# A nanobody interface with bacterial transketolase

The starting design was a 120-residue nanobody set against a bacterial transketolase sequence, possibly a single domain of the enzyme. All structures and outcomes here were predicted computationally, and none was tested experimentally.

Target: MAKGAYILADASDGMPQVILMGSGSEISLCVDAYEQLKSEGIKARVVSMPSWDIFEHQDVAYRNKVLPPQVRARVAVEQASTFGWAQYVGPTGKVVGMKTFGASAPLKELLKKFGFTPDKVVEAAREAIARSK

Starting design: QVQLQESGGGLVQPGGSLRLSCAASGSISSIYLVGWYRQDPGKGRELVALIFNDGSIAYAGSVKGRFTISRDNAKNTVYLEMSSLKPEDTAVYYCNAIRDPSVEGAEEFWGQGTQVTVSS

The two are predicted to dock like this:
Amino acid sequence: MAKGAYILADASDGMPQVILMGSGSEISLCVDAYEQLKSEGIKARVVSMPSWDIFEHQDVAYRNKVLPPQVRARVAVEQASTFGWAQYVGPTGKVVGMKTFGASAPLKELLKKFGFTPDKVVEAAREAIARSK
Amino acid sequence: QVQLQESGGGLVQPGGSLRLSCAASGSISSIYLVGWYRQDPGKGRELVALIFNDGSIAYAGSVKGRFTISRDNAKNTVYLEMSSLKPEDTAVYYCNAIRDPSVEGAEEFWGQGTQVTVSS
Repeated sequence: MAKGAYILADASDGMPQVILMGSGSEISLCVDAYEQLKSEGIKARVVSMPSWDIFEHQDVAYRNKVLPPQVRARVAVEQASTFGWAQYVGPTGKVVGMKTFGASAPLKELLKKFGFTPDKVVEAAREAIARSK
Repeated sequence: QVQLQESGGGLVQPGGSLRLSCAASGSISSIYLVGWYRQDPGKGRELVALIFNDGSIAYAGSVKGRFTISRDNAKNTVYLEMSSLKPEDTAVYYCNAIRDPSVEGAEEFWGQGTQVTVSS
């Protein structure tokens, strides 16, 4: 049965300090940030959320397993519109997104220019953790 | 029902290479992502590599630059090319697939695993 959201990488004890969320291509940024956070001793979880609708229809047990309420530090990574992610990142979380920019520069340079990099996801994660205390 | 079967594991010396295969009974073109995970005894499964339906790829830091994930839709197979193998890569390797949720009956699937042993 489809679940709509999936834990792709987790803290070794299953108790992350921060949850990184995305879908599709944004997940590679989340995984890179996860590895950086792990090297710094910060426990993280990576969640892929291909379908918000399917996830919202799961029972409370599954929703709380993937997005535990006590883990308030949450970062969503979105290359398109950031609308709608607020319900999942909460008031202390952050959405890392790219604002529309009418430029002909290569995609890689645009992502870097607007802070759509693993370093920015790590920075957002540290801020979310600090704000959740 | 999709079934996943890993193969290609074995015993190899440090610095050696192996290619793991994950063959699916259904079309992998309808799959949202395919992942390789590995498991040490007494620990949970650890992410190794992911390949998404849009072709994007992610690697765990410990294997980046040494492992390459790829897919062959005609053969319904995802590969993990492993090179410069280290004793720390010793584990049971599992294939995981998550079906595209826009496709009716989207589900998550796991293979039975294949043992990789790197030993001098």

Numbering is sequential along each chain, not by an antibody scheme, and residues belong to the binder unless marked as the target's.

All three binding loops (CDRs) took part. CDR1 met target Leu8, Gly24, Ser48 and Pro50, while CDR2 lay along the helix beginning at target Ser25. CDR3 reached the target's N-terminus, Tyr6, Pro50 and Ser51. Framework residues Tyr37, Leu47 and Lys64 added a hydrogen bond, packing and a salt bridge, respectively.

## The three loops and their flanks

Trial 1 combined Asn53Asp and Glu107Pro. Asn53 had no stable contact, and Glu107 rested against target Met1. The pair was predicted to be harmless but no real gain, so the starting design remained the template, the best design so far. Asp53 stayed uninvolved, and Pro107 touched target Met1 and Lys3.

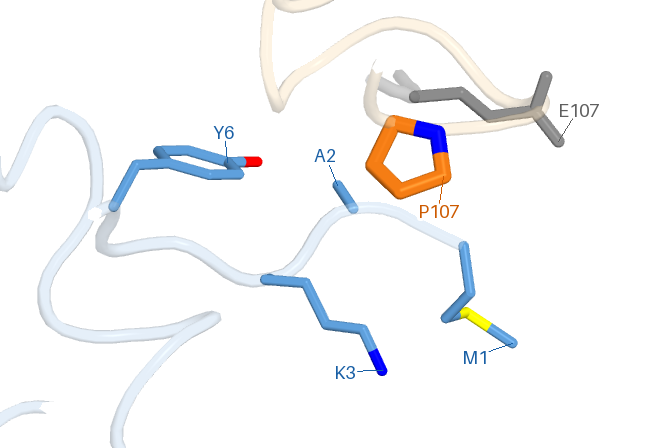
Glu107Pro near target Met1, Ala2, Lys3 and Tyr6, with the old side chain gray, the new one orange and target residues blue. These views use one predicted model apiece and draw its polar contacts as dashes; the text follows the consensus of the predictions, so the two can differ.

Trial 2 introduced Tyr59Asn and Glu108Val. Tyr59 had grazed target Val31, while Glu108 had no lasting partner. The calculation strongly disfavored the variant. It could not be placed reliably, which such sparse contacts did not explain.

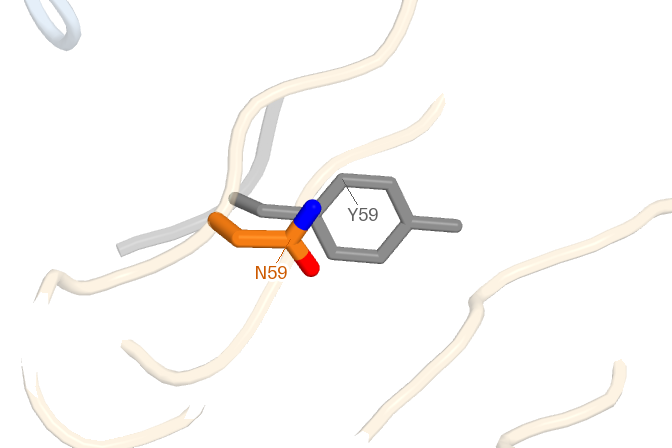
Tyr59Asn, with no target residue close enough to draw.

Trial 3 paired Tyr32Thr with Ile98Trp. Tyr32 had hydrogen-bonded to the target's Ser48 and Gly24 backbone and leaned on its Pro50; Ile98 had touched target Tyr6. The result was a large predicted loss. No dependable pose emerged, perhaps because threonine was too short to replace tyrosine or tryptophan too bulky.

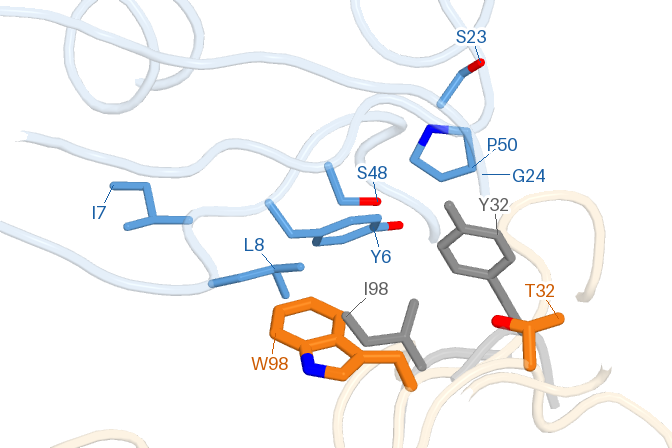
Ile98Trp and Tyr32Thr near target Tyr6, Gly24, Ser48 and Pro50.

## CDR3 and the helix-facing side of CDR2

Trial 4 made Ser102Tyr and Ala106Glu. Ser102 had lacked a steady contact, and Ala106 had shared a backbone hydrogen bond with target Ala2. The variant outperformed the template in silico and replaced it. Tyr102 hydrogen-bonded to target Ser51 and Asp53 and packed against both and target Ile54. Glu106 only brushed target Met1, although Glu107 gained contacts with target Ala2 and Lys3. The tyrosine's ring and hydroxyl probably suited this partly polar patch, but neither mutation was tested alone.

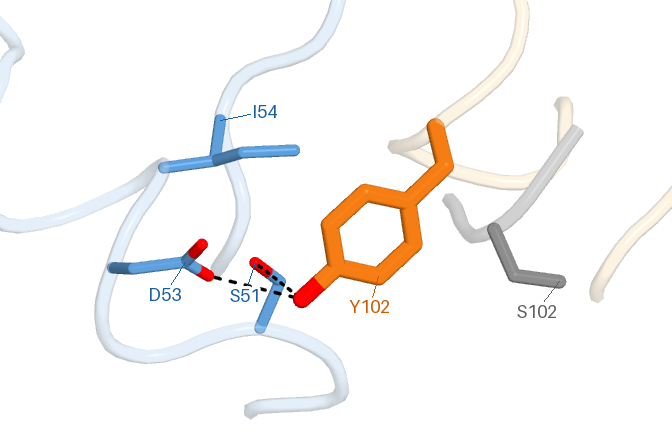
Ser102Tyr beside target Ser51, Asp53 and Ile54.

Trial 5 tested Ser56Asn and Ile98Leu. Ser56 had hydrogen-bonded to the backbone of target Ser25, and Ile98 had rested on target Tyr6. Together the mutations were predicted to be harmful. Asn56 and Asp54 both bonded to target Ser25, Phe52 shifted from target Gly24 to Ser25, and Leu98 still met target Tyr6. These contacts gave no clear reason for the loss.

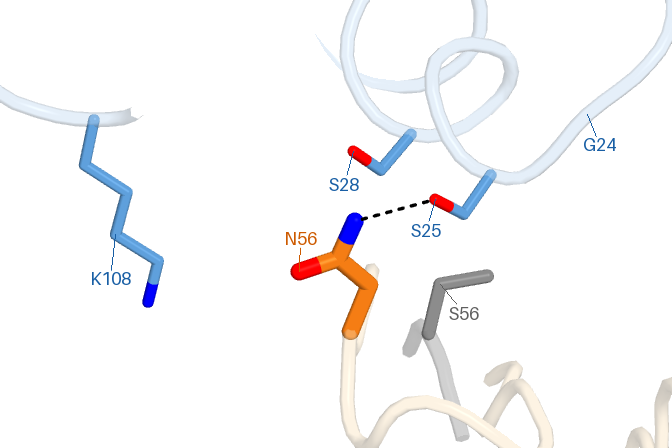
Ser56Asn near target Gly24, Ser25 and Ser28.

Trial 6 repeated Ser56Asn and Ile98Leu and added Glu107Ala. Glu107 had lain along target Met1 to Lys3, bonding to the latter's backbone. The calculation favored this combination, which became the template. Ala107 touched only target Ala2, Glu106 bonded to the backbone of target Met1, and Asn56 bridged the target's Ser25 backbone and Ser28. Glu107Ala alone distinguished trials 5 and 6, so it made the difference in this background, possibly because a small, uncharged side chain settled more easily against the target's N-terminus.

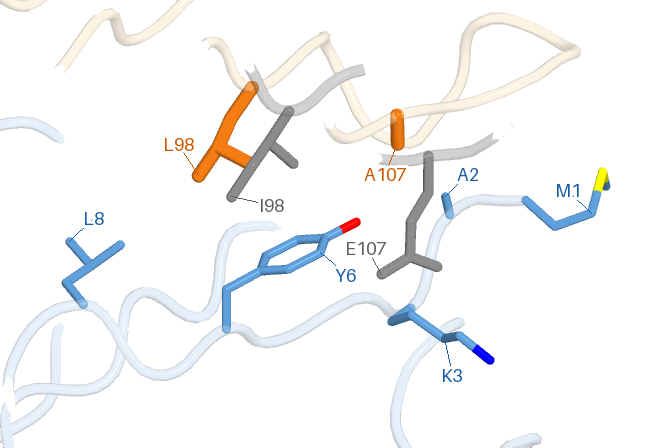
Glu107Ala and Ile98Leu near target Met1, Ala2, Lys3 and Tyr6.

## Around the target's helix and Tyr6 strand

Trial 7 brought together Leu33Val, Tyr59Pro and Gly105Leu. The old residues had lightly touched the target at Leu8, at Val31 and Glu35, and at Met1 and Ala2, respectively. By the model, the variant was far less likely to bind. Its placement was uncertain; proline may have distorted the backbone, though any of the three could have been responsible.

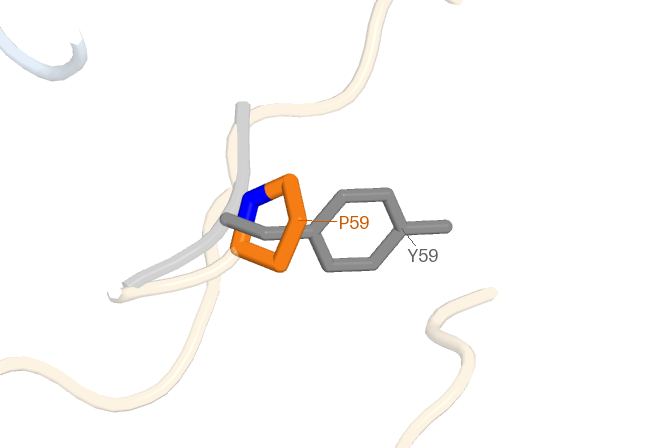
Tyr59Pro, with no target residue within drawing range.

Trial 8 combined Phe52Tyr and Glu108Pro. Phe52 had sat against target Ser25 and Ile27, and Glu108 by now lay against target Tyr6. A large predicted loss followed, with no reliable pose. An added hydroxyl may have fitted poorly beside target Ile27, or proline may have strained the base of CDR3.

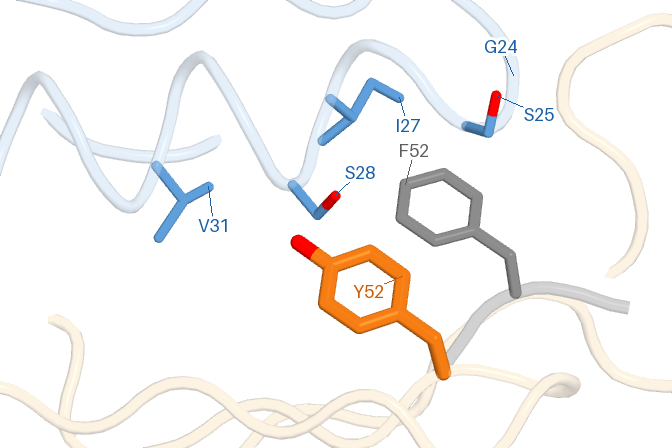
Phe52Tyr near target Ser25, Ile27 and Val31.

Trial 9 made Tyr32Arg and Leu98Met, where tyrosine had engaged target Ser48 and Pro50 and leucine target Tyr6. The variant underperformed badly in silico. Both new residues kept the packing, but the hydrogen bond to target Ser48 disappeared and Glu108 left target Tyr6. Flexible side chains may have held this surface less precisely.

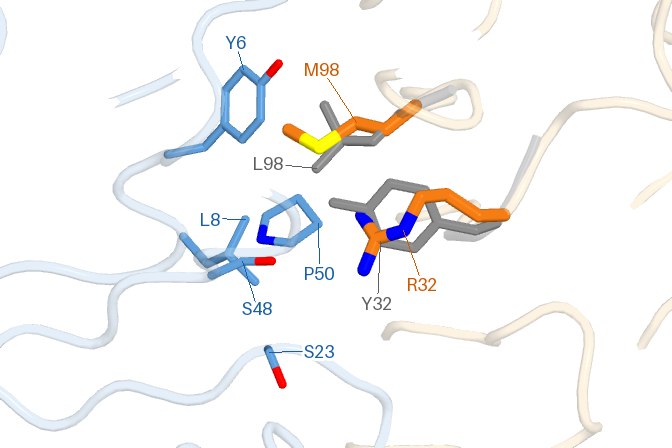
Tyr32Arg and Leu98Met near target Tyr6, Ser48 and Pro50.

Trial 10 introduced Asp54Glu and Leu98Trp. Asp54 had hydrogen-bonded to target Ser25, and Leu98 had contacted target Tyr6. The pair was predicted to be very harmful. Glu54 merely grazed target Ser25. Trp98 reached target Tyr6 and Leu8, but Tyr32 lost target Pro50 and Glu108 lost target Tyr6, suggesting that the large ring displaced its neighbors.

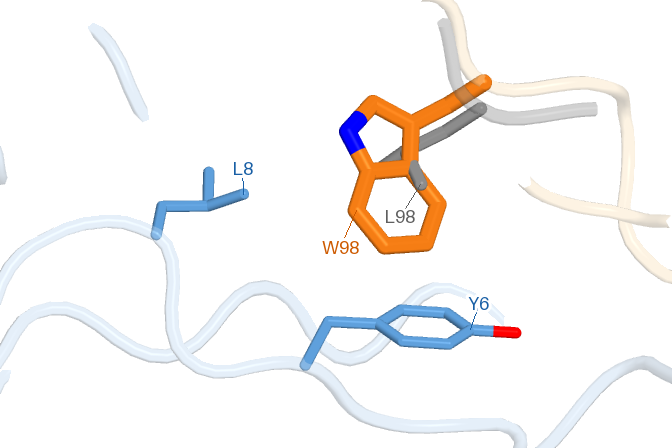
Leu98Trp beside target Tyr6 and Leu8.

## The CDR3 tip and CDR1

Trial 11 paired Tyr102Leu with Glu106Trp. Tyr102 had engaged target Ser51, Asp53 and Ile54, and Glu106 the backbone of target Met1. The variant was heavily disfavored by the calculation and could not be positioned with confidence. Leucine's lack of a hydroxyl was one plausible cause, and tryptophan's bulk another.

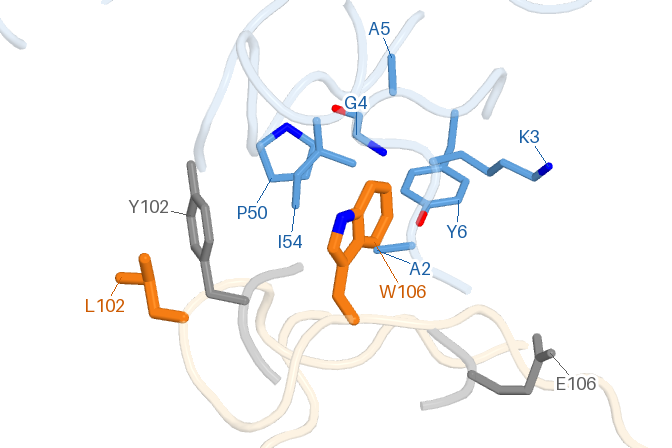
Glu106Trp and Tyr102Leu laid onto the template's pose, near target Ala2, Tyr6, Pro50 and Ile54.

Trial 12 tested Pro101Arg and Tyr102Pro. Pro101 had rested on target Pro50 and Ser51, next to the patch held by Tyr102. The outcome was a predicted loss. Arg101 found no steady partner and Pro102 retained only target Ile54, so the loop probably suffered from losing both packing and hydrogen bonds.

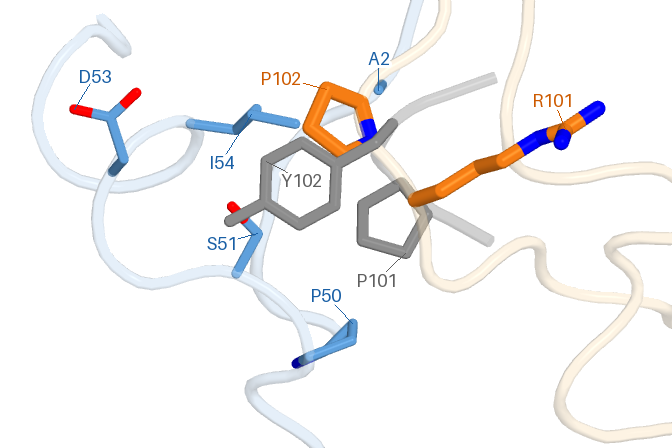
Tyr102Pro and Pro101Arg near target Pro50, Ser51, Asp53 and Ile54.

Trial 13 made Ile31Met and Val34Met at two CDR1 positions without stable target contacts. The pair was predicted to be helpful and entered the template. Neither methionine engaged the target, and Tyr102 stopped packing against target Asp53 while keeping its hydrogen bond. The contacts did not explain the gain, though better internal support for CDR1 was possible.

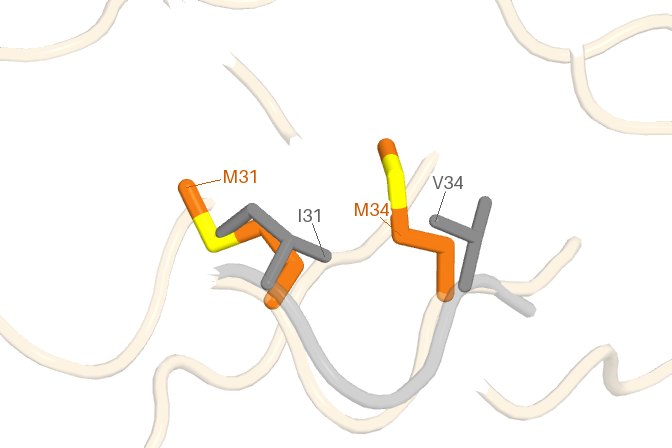
Ile31Met and Val34Met, with no target residue near enough to show.

## Contacts from the target's N-terminus to Pro50

Trial 14 combined Ile57Ser and Gly105Trp, at positions that had skimmed target Ser28 and Met1, respectively. The model rated the variant less likely to bind. Both new residues made only faint contact, and although Phe52 regained target Gly24, Tyr102 lost its hold on target Ser51. Replacing the flexible glycine may have reshaped CDR3.

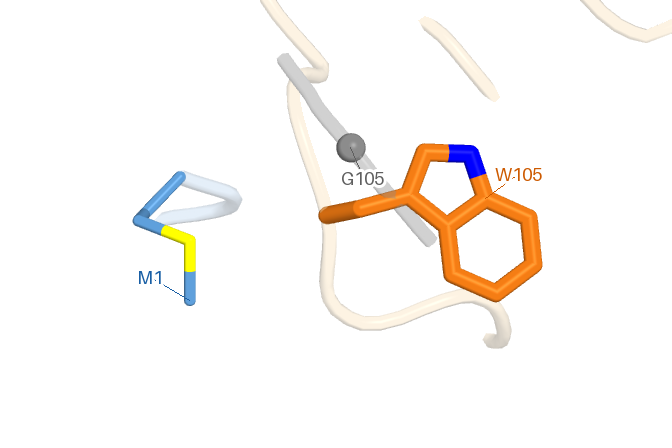
Gly105Trp beside target Met1.

Trial 15 introduced Leu50Ser and Ala107Val. Leu50 had brushed target Leu8 and Val31, and Ala107 had sat against target Ala2. In silico, the variant underperformed by a wide margin. Ser50 had no steady contact, while Val107 kept target Ala2. These small changes left the size of the loss unexplained, though Leu50 may have supported the surrounding nonpolar surface.

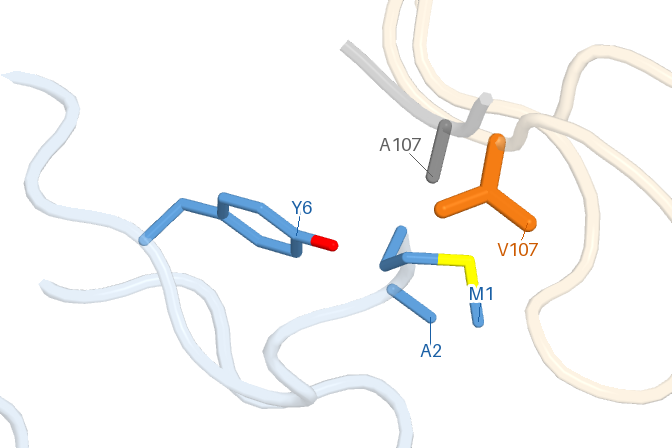
Ala107Val near target Met1, Ala2 and Tyr6.

Trial 16 made Asp54Tyr and Glu108Ile, replacing partners of target Ser25 and Tyr6, respectively. The predicted loss was large. Ile108 kept target Tyr6, but Tyr54 lay against target Gly24 instead of bonding to Ser25. Asn56 lost both hydrogen bonds and Phe52 left target Ser25. Disruption of this polar network probably outweighed new contacts by Tyr32 and Ala107.

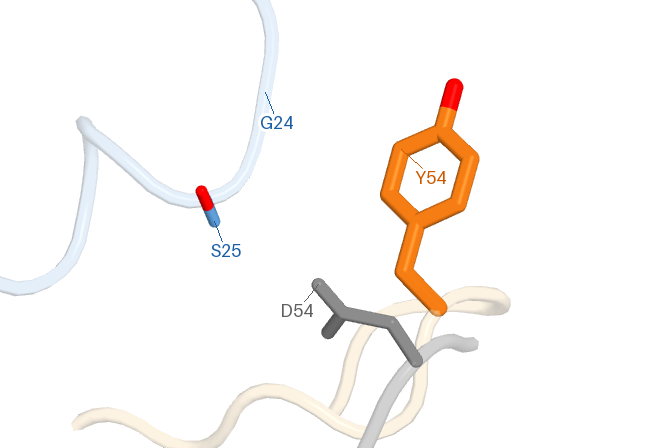
Asp54Tyr beside target Gly24 and Ser25.

Trial 17 paired Tyr32Leu with Pro101Phe. Both old residues had touched target Pro50, with Tyr32 also bonding to target Ser48. The calculation strongly disfavored the variant and gave no trustworthy pose. Loss of the hydroxyl or of proline's rigidity could have been the cause.

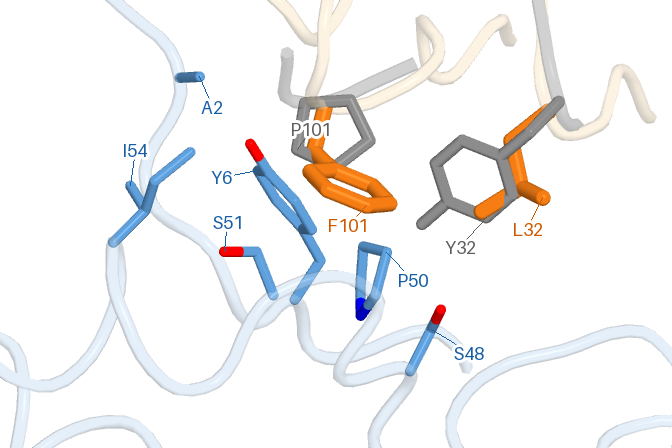
Pro101Phe and Tyr32Leu near target Ser48, Pro50 and Ser51.

## The assembled interface

The best design came from trial 13 and was, by the model, far more likely to bind than the start. It carried Ile31Met, Val34Met, Ser56Asn, Ile98Leu, Ser102Tyr, Ala106Glu and Glu107Ala, and its interface was predicted with confidence.

Final design: QVQLQESGGGLVQPGGSLRLSCAASGSISSMYLMGWYRQDPGKGRELVALIFNDGNIAYAGSVKGRFTISRDNAKNTVYLEMSSLKPEDTAVYYCNALRDPYVEGEAEFWGQGTQVTVSS

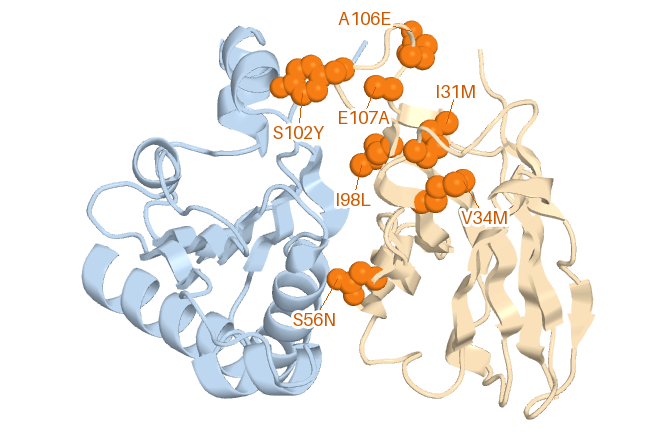
The final complex, with the target pale blue, the binder pale orange and side chains that differ from the start as orange spheres.

The predictions favored tyrosines that both packed and hydrogen-bonded: Tyr32 at target Ser48 and Pro50, and Tyr102 at target Ser51, Asp53 and Ile54, with Pro101 alongside. At target Ser25 and Ser28 they favored short polar residues, Asp54 and Asn56, with Phe52 covering target Ile27. Leu33 and Leu47 supplied nonpolar contact with target Leu8 and Val31. Leucine or isoleucine at 98 suited target Tyr6, and a small alanine at 107 suited target Ala2.

The predictions disfavored variants that replaced Tyr32, Tyr59, Pro101, Tyr102 or Glu108, enlarged Asp54 or Gly105, or put tryptophan or methionine at 98. Because those mutations always came with others, they mark changes to approach cautiously rather than proven individual faults.